# Substitutions in a minibinder against a Lewinellaceae phosphotyrosine protein phosphatase I domain-containing protein

The target is a phosphotyrosine protein phosphatase I domain-containing protein from Lewinellaceae.

Target sequence: MKKILILCHYNTARSQMAEGYLKFFAGNLALVHSAGVENKNLHPLAFEIMDEDNIDIKEQHPKLATKLLKNKYDYLITFGQDIPSALLKQVRAKKHLHLDVDDPTLSTLDMEESFRNVRETIKKFILKFIGQELMDPVTT

Starting binder sequence: MSKETIRQQLQAIFNNPDEEEGKRQLQALAEQMETPEEKKAFFQVVRDLYLEDAAAFKRSKVLQAAVKVGEKLVIEALEQQ

Predicted starting complex, target first:
């Protein structure tokens, strides 16, 4: 069973969405934690947008990354460019995967559309990750 | 069994209005998956169908069960390799 840590800056949207998809599709293949640099509440739109896709994240909650550094991970997944390098150096992971995806909570035009676009990006990234890293989809 | 045949059978199962019969058909199809390639293909089809219409998974307990079944088949496939 693989151990996965997912980080973004706030742990209120992007990394919570990723946690939701991983738990839904790989809950018996992986132990998944998500965390943030800062402690904020789960964004209401994150819950609503994930519910549209039949993923219930109601029981998920933001966590501080500093509380999870004692563990060893097989994978570190990071979103965005605003995670301090000092924190990243403290994470013990065999492999680091990164997706540079904007924080939808900062959108000024249509926040709901921004959440859906980010959701679709993260959904595709996580399903690809499961197929490539957790299922061994092709032998050479 | 080919990935396309697996997809056709899963779609027929998901279209069955009788959820209990759909679950029985799902289990029977899962038992026919023998090779690691078939078992992984089964779960790939489930994920493909989710990408096409994720809202359908909210409406169907058989579709939700298919995710769990596919995950178990992947675990079996990894143990065979």
């Amino acid at each position: 069973m693989k151990k996965i840590l997912i980080l973004c800056h706030y742990n209120t949207a992007r990394s919570q969405m990723a946690e939701g998809y991983l738990k839904f599709f790989a809950g018996n293949l992986a132990l998944v934690h998500s965390a943030g640099v800062e402690n904020k509440n789960l964004h209401p739109l994150a819950f609503e947008i994930m519910d549209e896709d039949n993923i219930d994240i109601k029981e998920q909650h933001p966590k501080l990354a500093t509380k999870l550094l004692k563990n060893k991970y097989d994978y570190l997944i990071t979103f965005g460019q605003d995670i301090p390098s000092a924190l990243l150096k403290q994470v013990r992971a065999k492999k680091h995967l990164h997706l540079d995806v904007d924080d939808p909570t900062l959108s000024t035009l249509d926040m709901e559309e921004s959440f859906r676009n980010v959701r679709e990006t993260i959904k595709k990234f996580i399903l690809k990750f499961i197929g490539q890293e957790l299922m061994d989809p092709v032998t050479t | 069994m080919s990935k396309e045949t697996i997809r056709q059978q899963l779609q027929a199962i998901f279209n069955n209005p009788d959820e209990e019969e759909g679950k029985r058909q799902l289990q029977a199809l899962a038992e026919q998956m023998e090779t690691p390639e078939e078992k992984k293909a089964f779960f790939q089809v489930v994920r493909d169908l989710y990408l096409e219409d994720a809202a359908a998974f909210k409406r169907s307990k058989v579709l939700q069960a298919a995710v769990k079944v596919g995950e178990k088949l992947v675990i079996e496939a990894l143990e065979q390799q």

All structures, contacts and binding changes described here come from computational predictions, not from measurements.

## Design 1: Lys40Val

Lys40Val, in binder helix 3, is predicted to diminish binding sharply. Lys40 lies against target Met135 and hydrogen-bonds to its backbone. Valine is much shorter and has no side-chain donor, which probably explains the loss, although the variant cannot be placed reliably on the target. The starting binder remains the parent sequence.

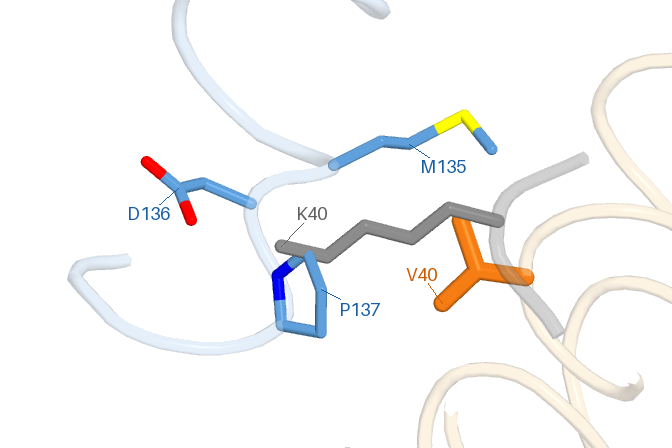
Lys40Val beside target Met135, Asp136 and Pro137, with the old side chain gray, the new one orange and target residues blue. Each close-up shows one of several predicted models, with close polar atoms joined by dashes; some don't hold up in repeat predictions, and the text doesn't count them.

## Design 2: Tyr50Ala/Leu51Ala/Ile75Leu

With Tyr50Ala/Leu51Ala/Ile75Leu, predicted binding is far weaker. In binder helix 3, Tyr50 touches target Tyr21, Phe25 and Lys123 and hydrogen-bonds to the Asp53 backbone, while Leu51 rests against target Lys123 and Leu127. Ile75, in helix 5, meets target Leu29. The alanines remove much nonpolar surface, a plausible cause, but no dependable complex emerges and the substitutions cannot be judged separately.

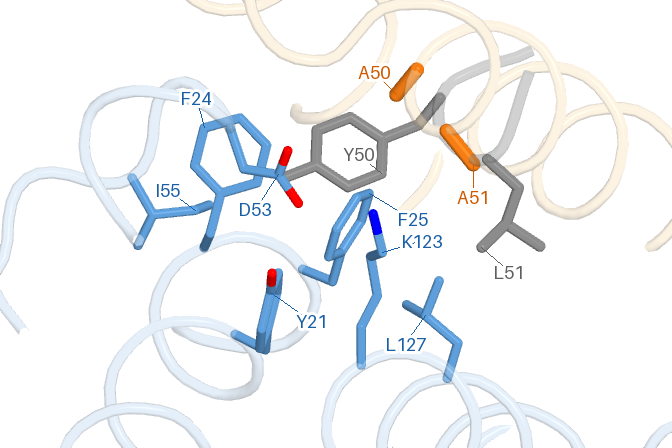
Tyr50Ala/Leu51Ala overlaid on the parent's pose, near target Tyr21, Phe25, Asp53, Lys123 and Leu127.

## Design 3: Leu51Asn

Leu51Asn yields a poorer predicted binder. The binder's leucine contacts target Leu127 and Lys123, and even a lysine offers a hydrocarbon stem for nonpolar packing. Asparagine is similar in size but polar, and burying its amide without hydrogen-bond partners is costly. Its placement is uncertain, but the result suggests that this position needs hydrophobic character.

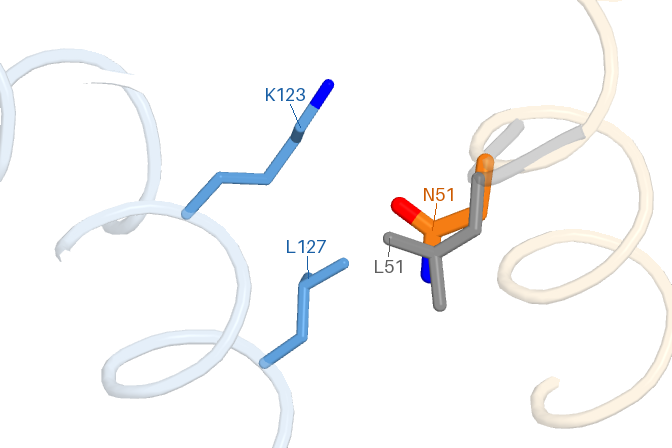
Leu51Asn superimposed on the parent's pose, with target Lys123 and Leu127.

## Design 4: Arg47Val/Glu71Leu/Val74Met

Arg47Val/Glu71Leu/Val74Met is predicted to diminish binding greatly. Arg47, in binder helix 3, lies along target Phe25 and Met135 and hydrogen-bonds to the Leu127 backbone. In helix 5, Glu71 hydrogen-bonds to the backbone of target Gly27 and Asn28 and to the Asn28 side chain, while Val74 touches target Leu29 and Met135.

Valine and leucine cannot form those side-chain hydrogen bonds, and methionine may crowd the space at 74. With no trustworthy structure, any of these could be responsible.

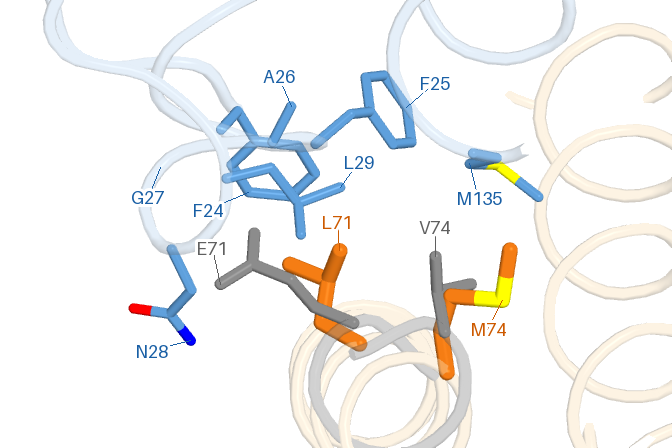
Glu71Leu/Val74Met near target Gly27, Asn28, Leu29 and Met135.

## Design 5: Phe57Arg

Phe57Arg, in binder helix 4, leaves predicted binding essentially unchanged. The phenylalanine ring touches target Asn54, and the residue's backbone hydrogen-bonds to it. Arginine keeps that bond and adds a salt bridge to target Asp53, but it gives up the ring contact and brings positive charge near target Lys123.

Elsewhere, binder Lys68 and Glu71 gain hydrogen bonds to the backbones of target Phe24 and Leu29, respectively, while binder Ala54 loses touch with target Asp53. Gains and losses seem to cancel, and the parent sequence keeps Phe57.

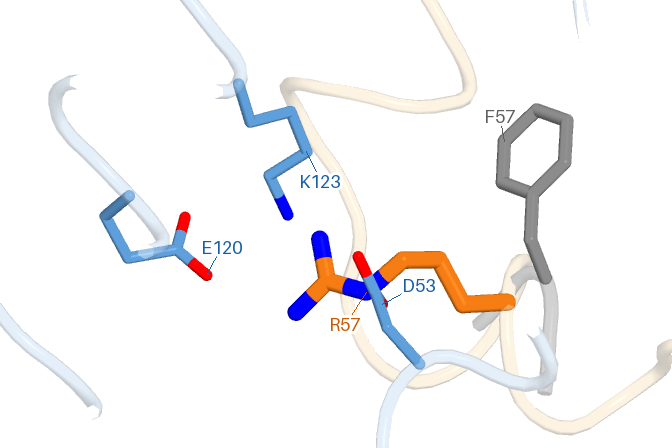
Phe57Arg with the old binder overlaid on the new pose, beside target Asp53, Glu120 and Lys123.

## Design 6: Arg47Gln/Lys58Ile/Glu71Asp

Predicted binding is much weaker for Arg47Gln/Lys58Ile/Glu71Asp. Lys58, in binder helix 4, touches target Asn54 and forms a salt bridge with target Asp51, which isoleucine cannot do. Aspartate keeps the charge of Glu71 but may be too short to reach target Gly27 and Asn28. Glutamine likewise has less reach than Arg47. The binding arrangement is unresolved, so these remain possible causes.

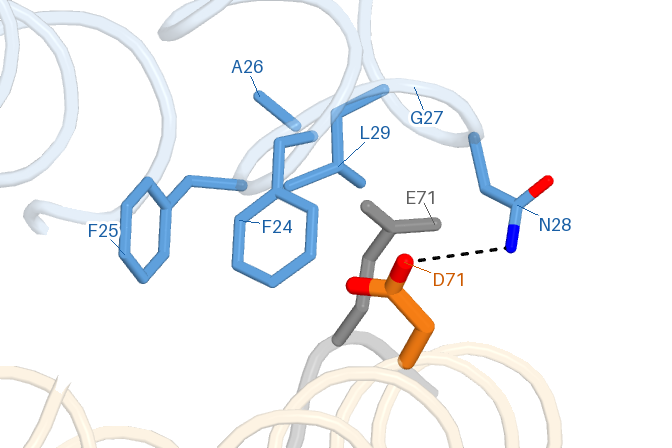
Glu71Asp alongside the target stretch from Phe24 to Leu29.

## Design 7: Tyr50His/Phe57Met/Gln64Arg

Tyr50His/Phe57Met/Gln64Arg makes a far poorer predicted binder. Histidine offers a smaller, more polar ring to target Tyr21 and Phe25, and may not reach the Asp53 backbone. Methionine replaces the ring beside target Asn54, while Gln64, in binder helix 5, has no lasting target contact to lose. Since position 57 tolerates arginine, suspicion falls on Tyr50His, but neither an isolated substitution nor a reliable structure confirms it.

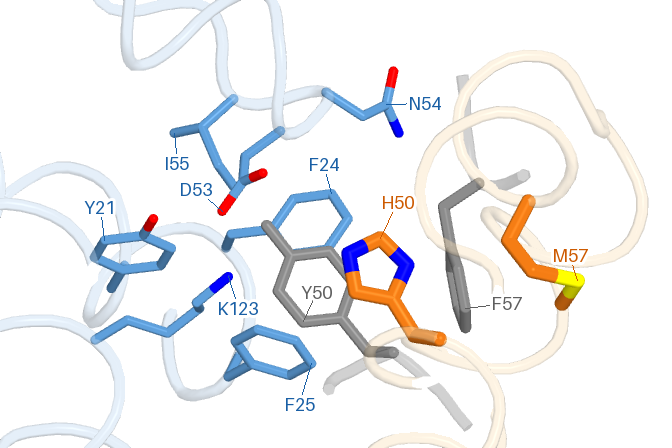
Tyr50His/Phe57Met placed on the parent's pose, near target Tyr21, Phe25, Asp53 and Asn54.

## Design 8: Arg47Trp

Arg47Trp is predicted to diminish binding severely. The flexible arginine fits alongside target Phe25 and Met135 and reaches the Leu127 backbone. Tryptophan might suit such nonpolar neighbors chemically, but its broad, rigid rings may not fit between them. This is an inference, as the variant finds no convincing position on the target.

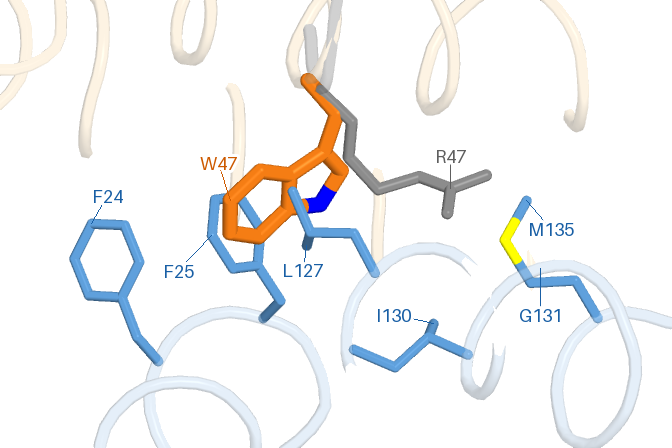
Arg47Trp overlaid on the parent's pose, among target Phe25, Leu127, Ile130, Gly131 and Met135.

## Design 9: Tyr50Ile/Phe57Asn/Glu71Tyr

For Tyr50Ile/Phe57Asn/Glu71Tyr, predicted binding is far weaker. Isoleucine lacks both the ring that meets target Tyr21 and Phe25 and the hydroxyl available to the Asp53 backbone. Asparagine removes the ring beside target Asn54, and tyrosine puts bulk where a carboxylate meets target Gly27 and Asn28. Several binder helices change at once, and the complex is too uncertain to show which matters most.

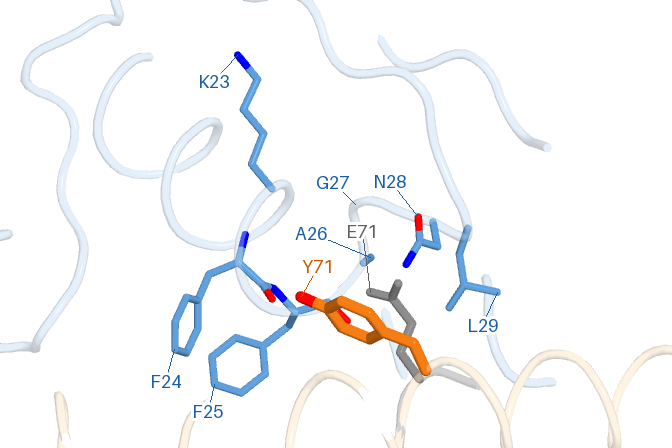
Glu71Tyr superimposed on the parent's pose, beside target Ala26, Gly27, Asn28 and Leu29.

## Design 10: Tyr50Met/Leu51Met/Gln64Leu

Tyr50Met/Leu51Met/Gln64Leu is a much poorer predicted binder. The methionines keep nonpolar material facing target Phe25, Lys123 and Leu127, but they lack tyrosine's flat ring and hydroxyl and leucine's branched shape. Hydrophobicity alone may be insufficient here. The simultaneous change at binder position 64 and the lack of a credible complex leave that reading tentative.

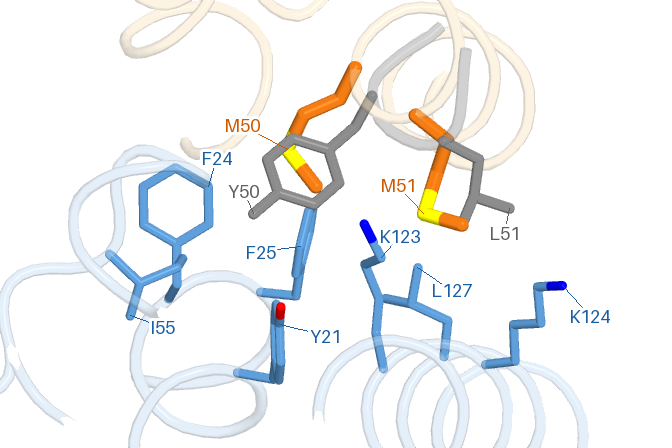
Tyr50Met/Leu51Met set on the parent's pose, with target Tyr21, Phe25, Lys123 and Leu127.

## Design 11: Tyr50Phe/Leu51Ala/Glu71Ala

Tyr50Phe/Leu51Ala/Glu71Ala is predicted to diminish binding markedly. Phenylalanine preserves the ring at 50 but has no hydroxyl for the target Asp53 backbone. The alanines cut back the side chains that reach target Leu127 and Asn28. No reliable placement results, and with so much removed together, this design cannot establish whether the hydroxyl itself matters.

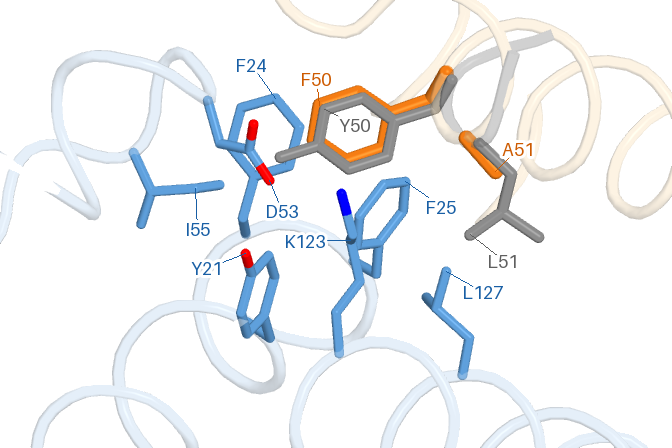
Tyr50Phe/Leu51Ala overlaid on the parent's pose, near target Phe25, Asp53, Lys123 and Leu127.

## Design 12: Pro36Ala/Ile75Val/Glu79Lys

Pro36Ala/Ile75Val/Glu79Lys is predicted to boost binding greatly. Position 36, in binder helix 3, and position 79, in helix 5, make no persistent target contact before or after. Val75 touches target Leu29 just as isoleucine does.

The contacts therefore do not explain the gain. Altered helix stability or overall charge could contribute, but no substitution can be credited individually. All three enter the parent sequence.

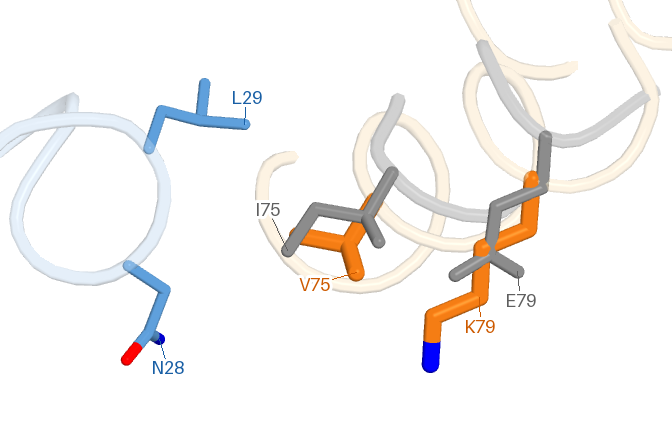
Ile75Val/Glu79Lys with target Asn28 and Leu29.

## Design 13: Tyr50Lys/Lys58Arg/Val67Ile

Against the new parent sequence, Tyr50Lys/Lys58Arg/Val67Ile shows far weaker predicted binding. Lysine replaces the ring beside target Tyr21 and Phe25 and could place positive charge near target Lys123. Arginine could in principle preserve the salt bridge to target Asp51. Val67, in binder helix 5, sits against target Phe24 and Phe25, where isoleucine adds bulk. Losing Tyr50 is a plausible cause, though the variant's placement is too doubtful to tell.

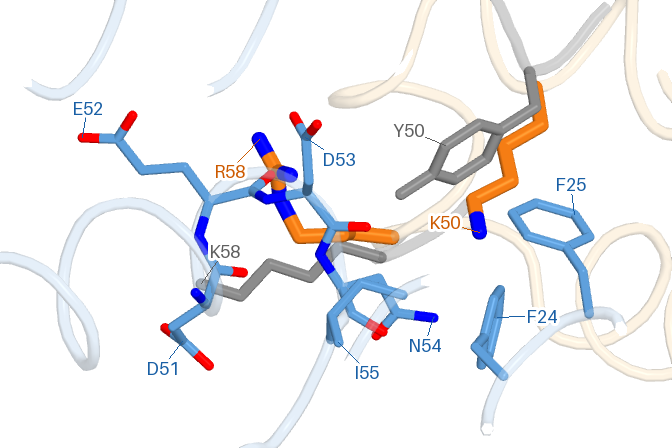
Tyr50Lys/Lys58Arg superimposed on the parent's pose, near target Phe25, Asp51, Asp53 and Asn54.

## Design 14: Arg47Leu

With Arg47Leu, predicted binding is stronger. Leucine gives up arginine's hydrogen bond to the target Leu127 backbone and its contact with Met135. It keeps the Phe25 contact and now nestles against Leu127, while binder Gln44 comes to touch target Met135.

The hydrogen bond is thus dispensable, and a medium-sized aliphatic side chain appears to suit this nonpolar patch better than a charged one. The tryptophan of design 8 is probably too large, while valine and glutamine appear only in combinations. Leu47 joins the parent sequence.

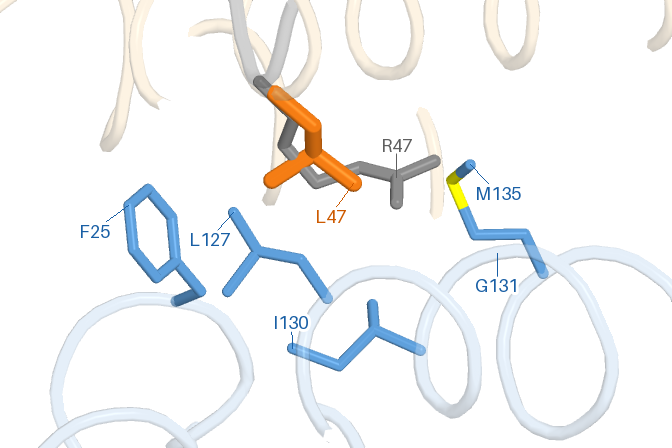
Arg47Leu among target Phe25, Leu127, Ile130, Gly131 and Met135.

## Design 15: Gln44His/Ala54Glu/Leu78Val

Gln44His/Ala54Glu/Leu78Val gives a far poorer predicted binder. His44, in binder helix 3, keeps the contact with target Met135 and adds Gly131. However, Glu54, in helix 4, loses alanine's contact with target Asp53, perhaps through charge repulsion. The shorter Val78, in helix 5, no longer reaches target Pro137.

Binder Tyr50 gains a hydrogen bond to target Asp53, and binder Gln64 meets target Phe24. Meanwhile, binder Lys40, Phe43 and Leu47 lose their packing against target Met135, Phe25 and Leu127, respectively. The interface seems to loosen broadly, and the parent sequence stands.

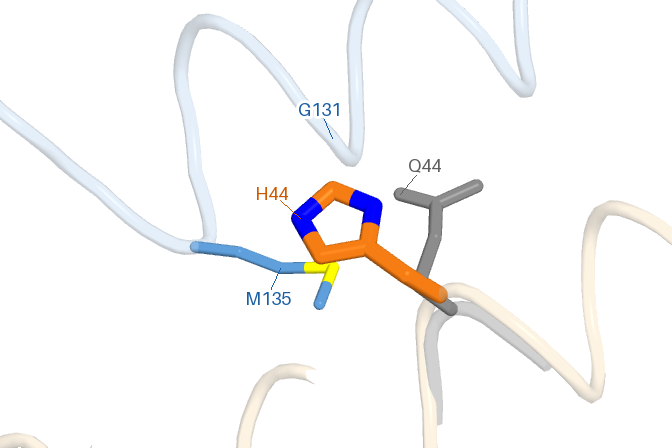
Gln44His beside target Gly131 and Met135.

## Design 16: Gln9Glu/Phe43His/Val67Ala

Gln9Glu/Phe43His/Val67Ala is predicted to boost binding. Position 9, in binder helix 1, has no regular target contact either way. In helix 3, Phe43 touches target Phe25 and Met135. Histidine keeps the Met135 contact and trades the Phe25 packing for a hydrogen bond to that residue's backbone. Ala67 still meets target Phe24 and Phe25.

Binder Tyr50 also gains packing against target Asp53, and binder Glu71 against target Phe25. Smaller side chains may let the helices settle closer, but the individual contributions are unknown. All three substitutions are kept.

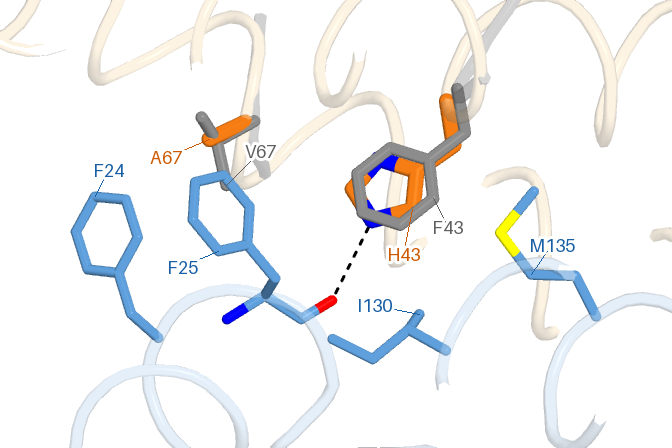
Phe43His/Val67Ala near target Phe24, Phe25, Ile130 and Met135.

## What the target wants from a binder

Design 16 is the best overall, with a confidently modelled interface and far stronger predicted binding than the starting binder. It carries Gln9Glu/Pro36Ala/Phe43His/Arg47Leu/Val67Ala/Ile75Val/Glu79Lys.

Final binder sequence: MSKETIRQELQAIFNNPDEEEGKRQLQALAEQMETAEEKKAFHQVVLDLYLEDAAAFKRSKVLQAAAKVGEKLVVEALKQQ

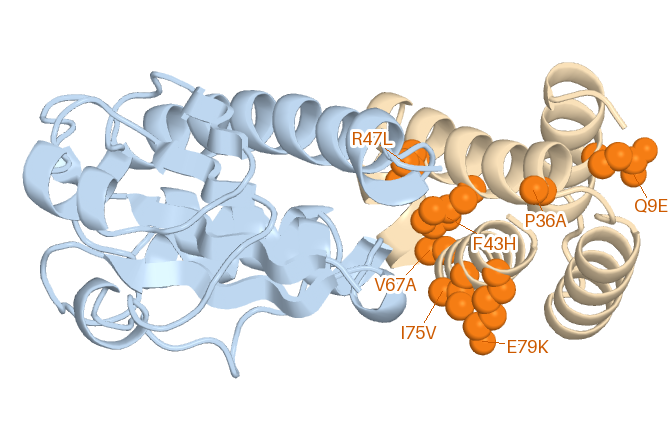
The whole final complex, with the target pale blue, the binder pale orange and side chains that differ from the start as orange spheres.

The predictions favor well-fitted nonpolar side chains over the target's helical surface around Phe25, Leu127 and Met135. Single substitutions give the clearest support for leucine at binder positions 47 and 51, both against target Leu127. Tyr50 spans target Tyr21, Phe25, Asp53, Lys123 and Leu127, and every design replacing it fares much worse, though always with other changes present. In binder helix 5, the small Ala67 lies against target Phe24 and Phe25, Val74 against Leu29 and Met135, Val75 against Asn28, and Leu78 against Pro137.

Around this core, the predictions favor polar groups that reach the target backbone: binder Lys40 to Met135, His43 to Phe25, and Glu71 to Gly27 and Asn28. Binder Lys58 supplies a positive partner for target Asp51. Of these, only Lys40 is tested alone. Position 57 accepts phenylalanine or arginine about equally.

The predictions argue against valine at binder position 40, tryptophan at 47 and asparagine at 51. More tentatively, they discourage replacing Tyr50 or Glu71, shortening Leu78, or placing negative charge at binder position 54 beside target Asp53.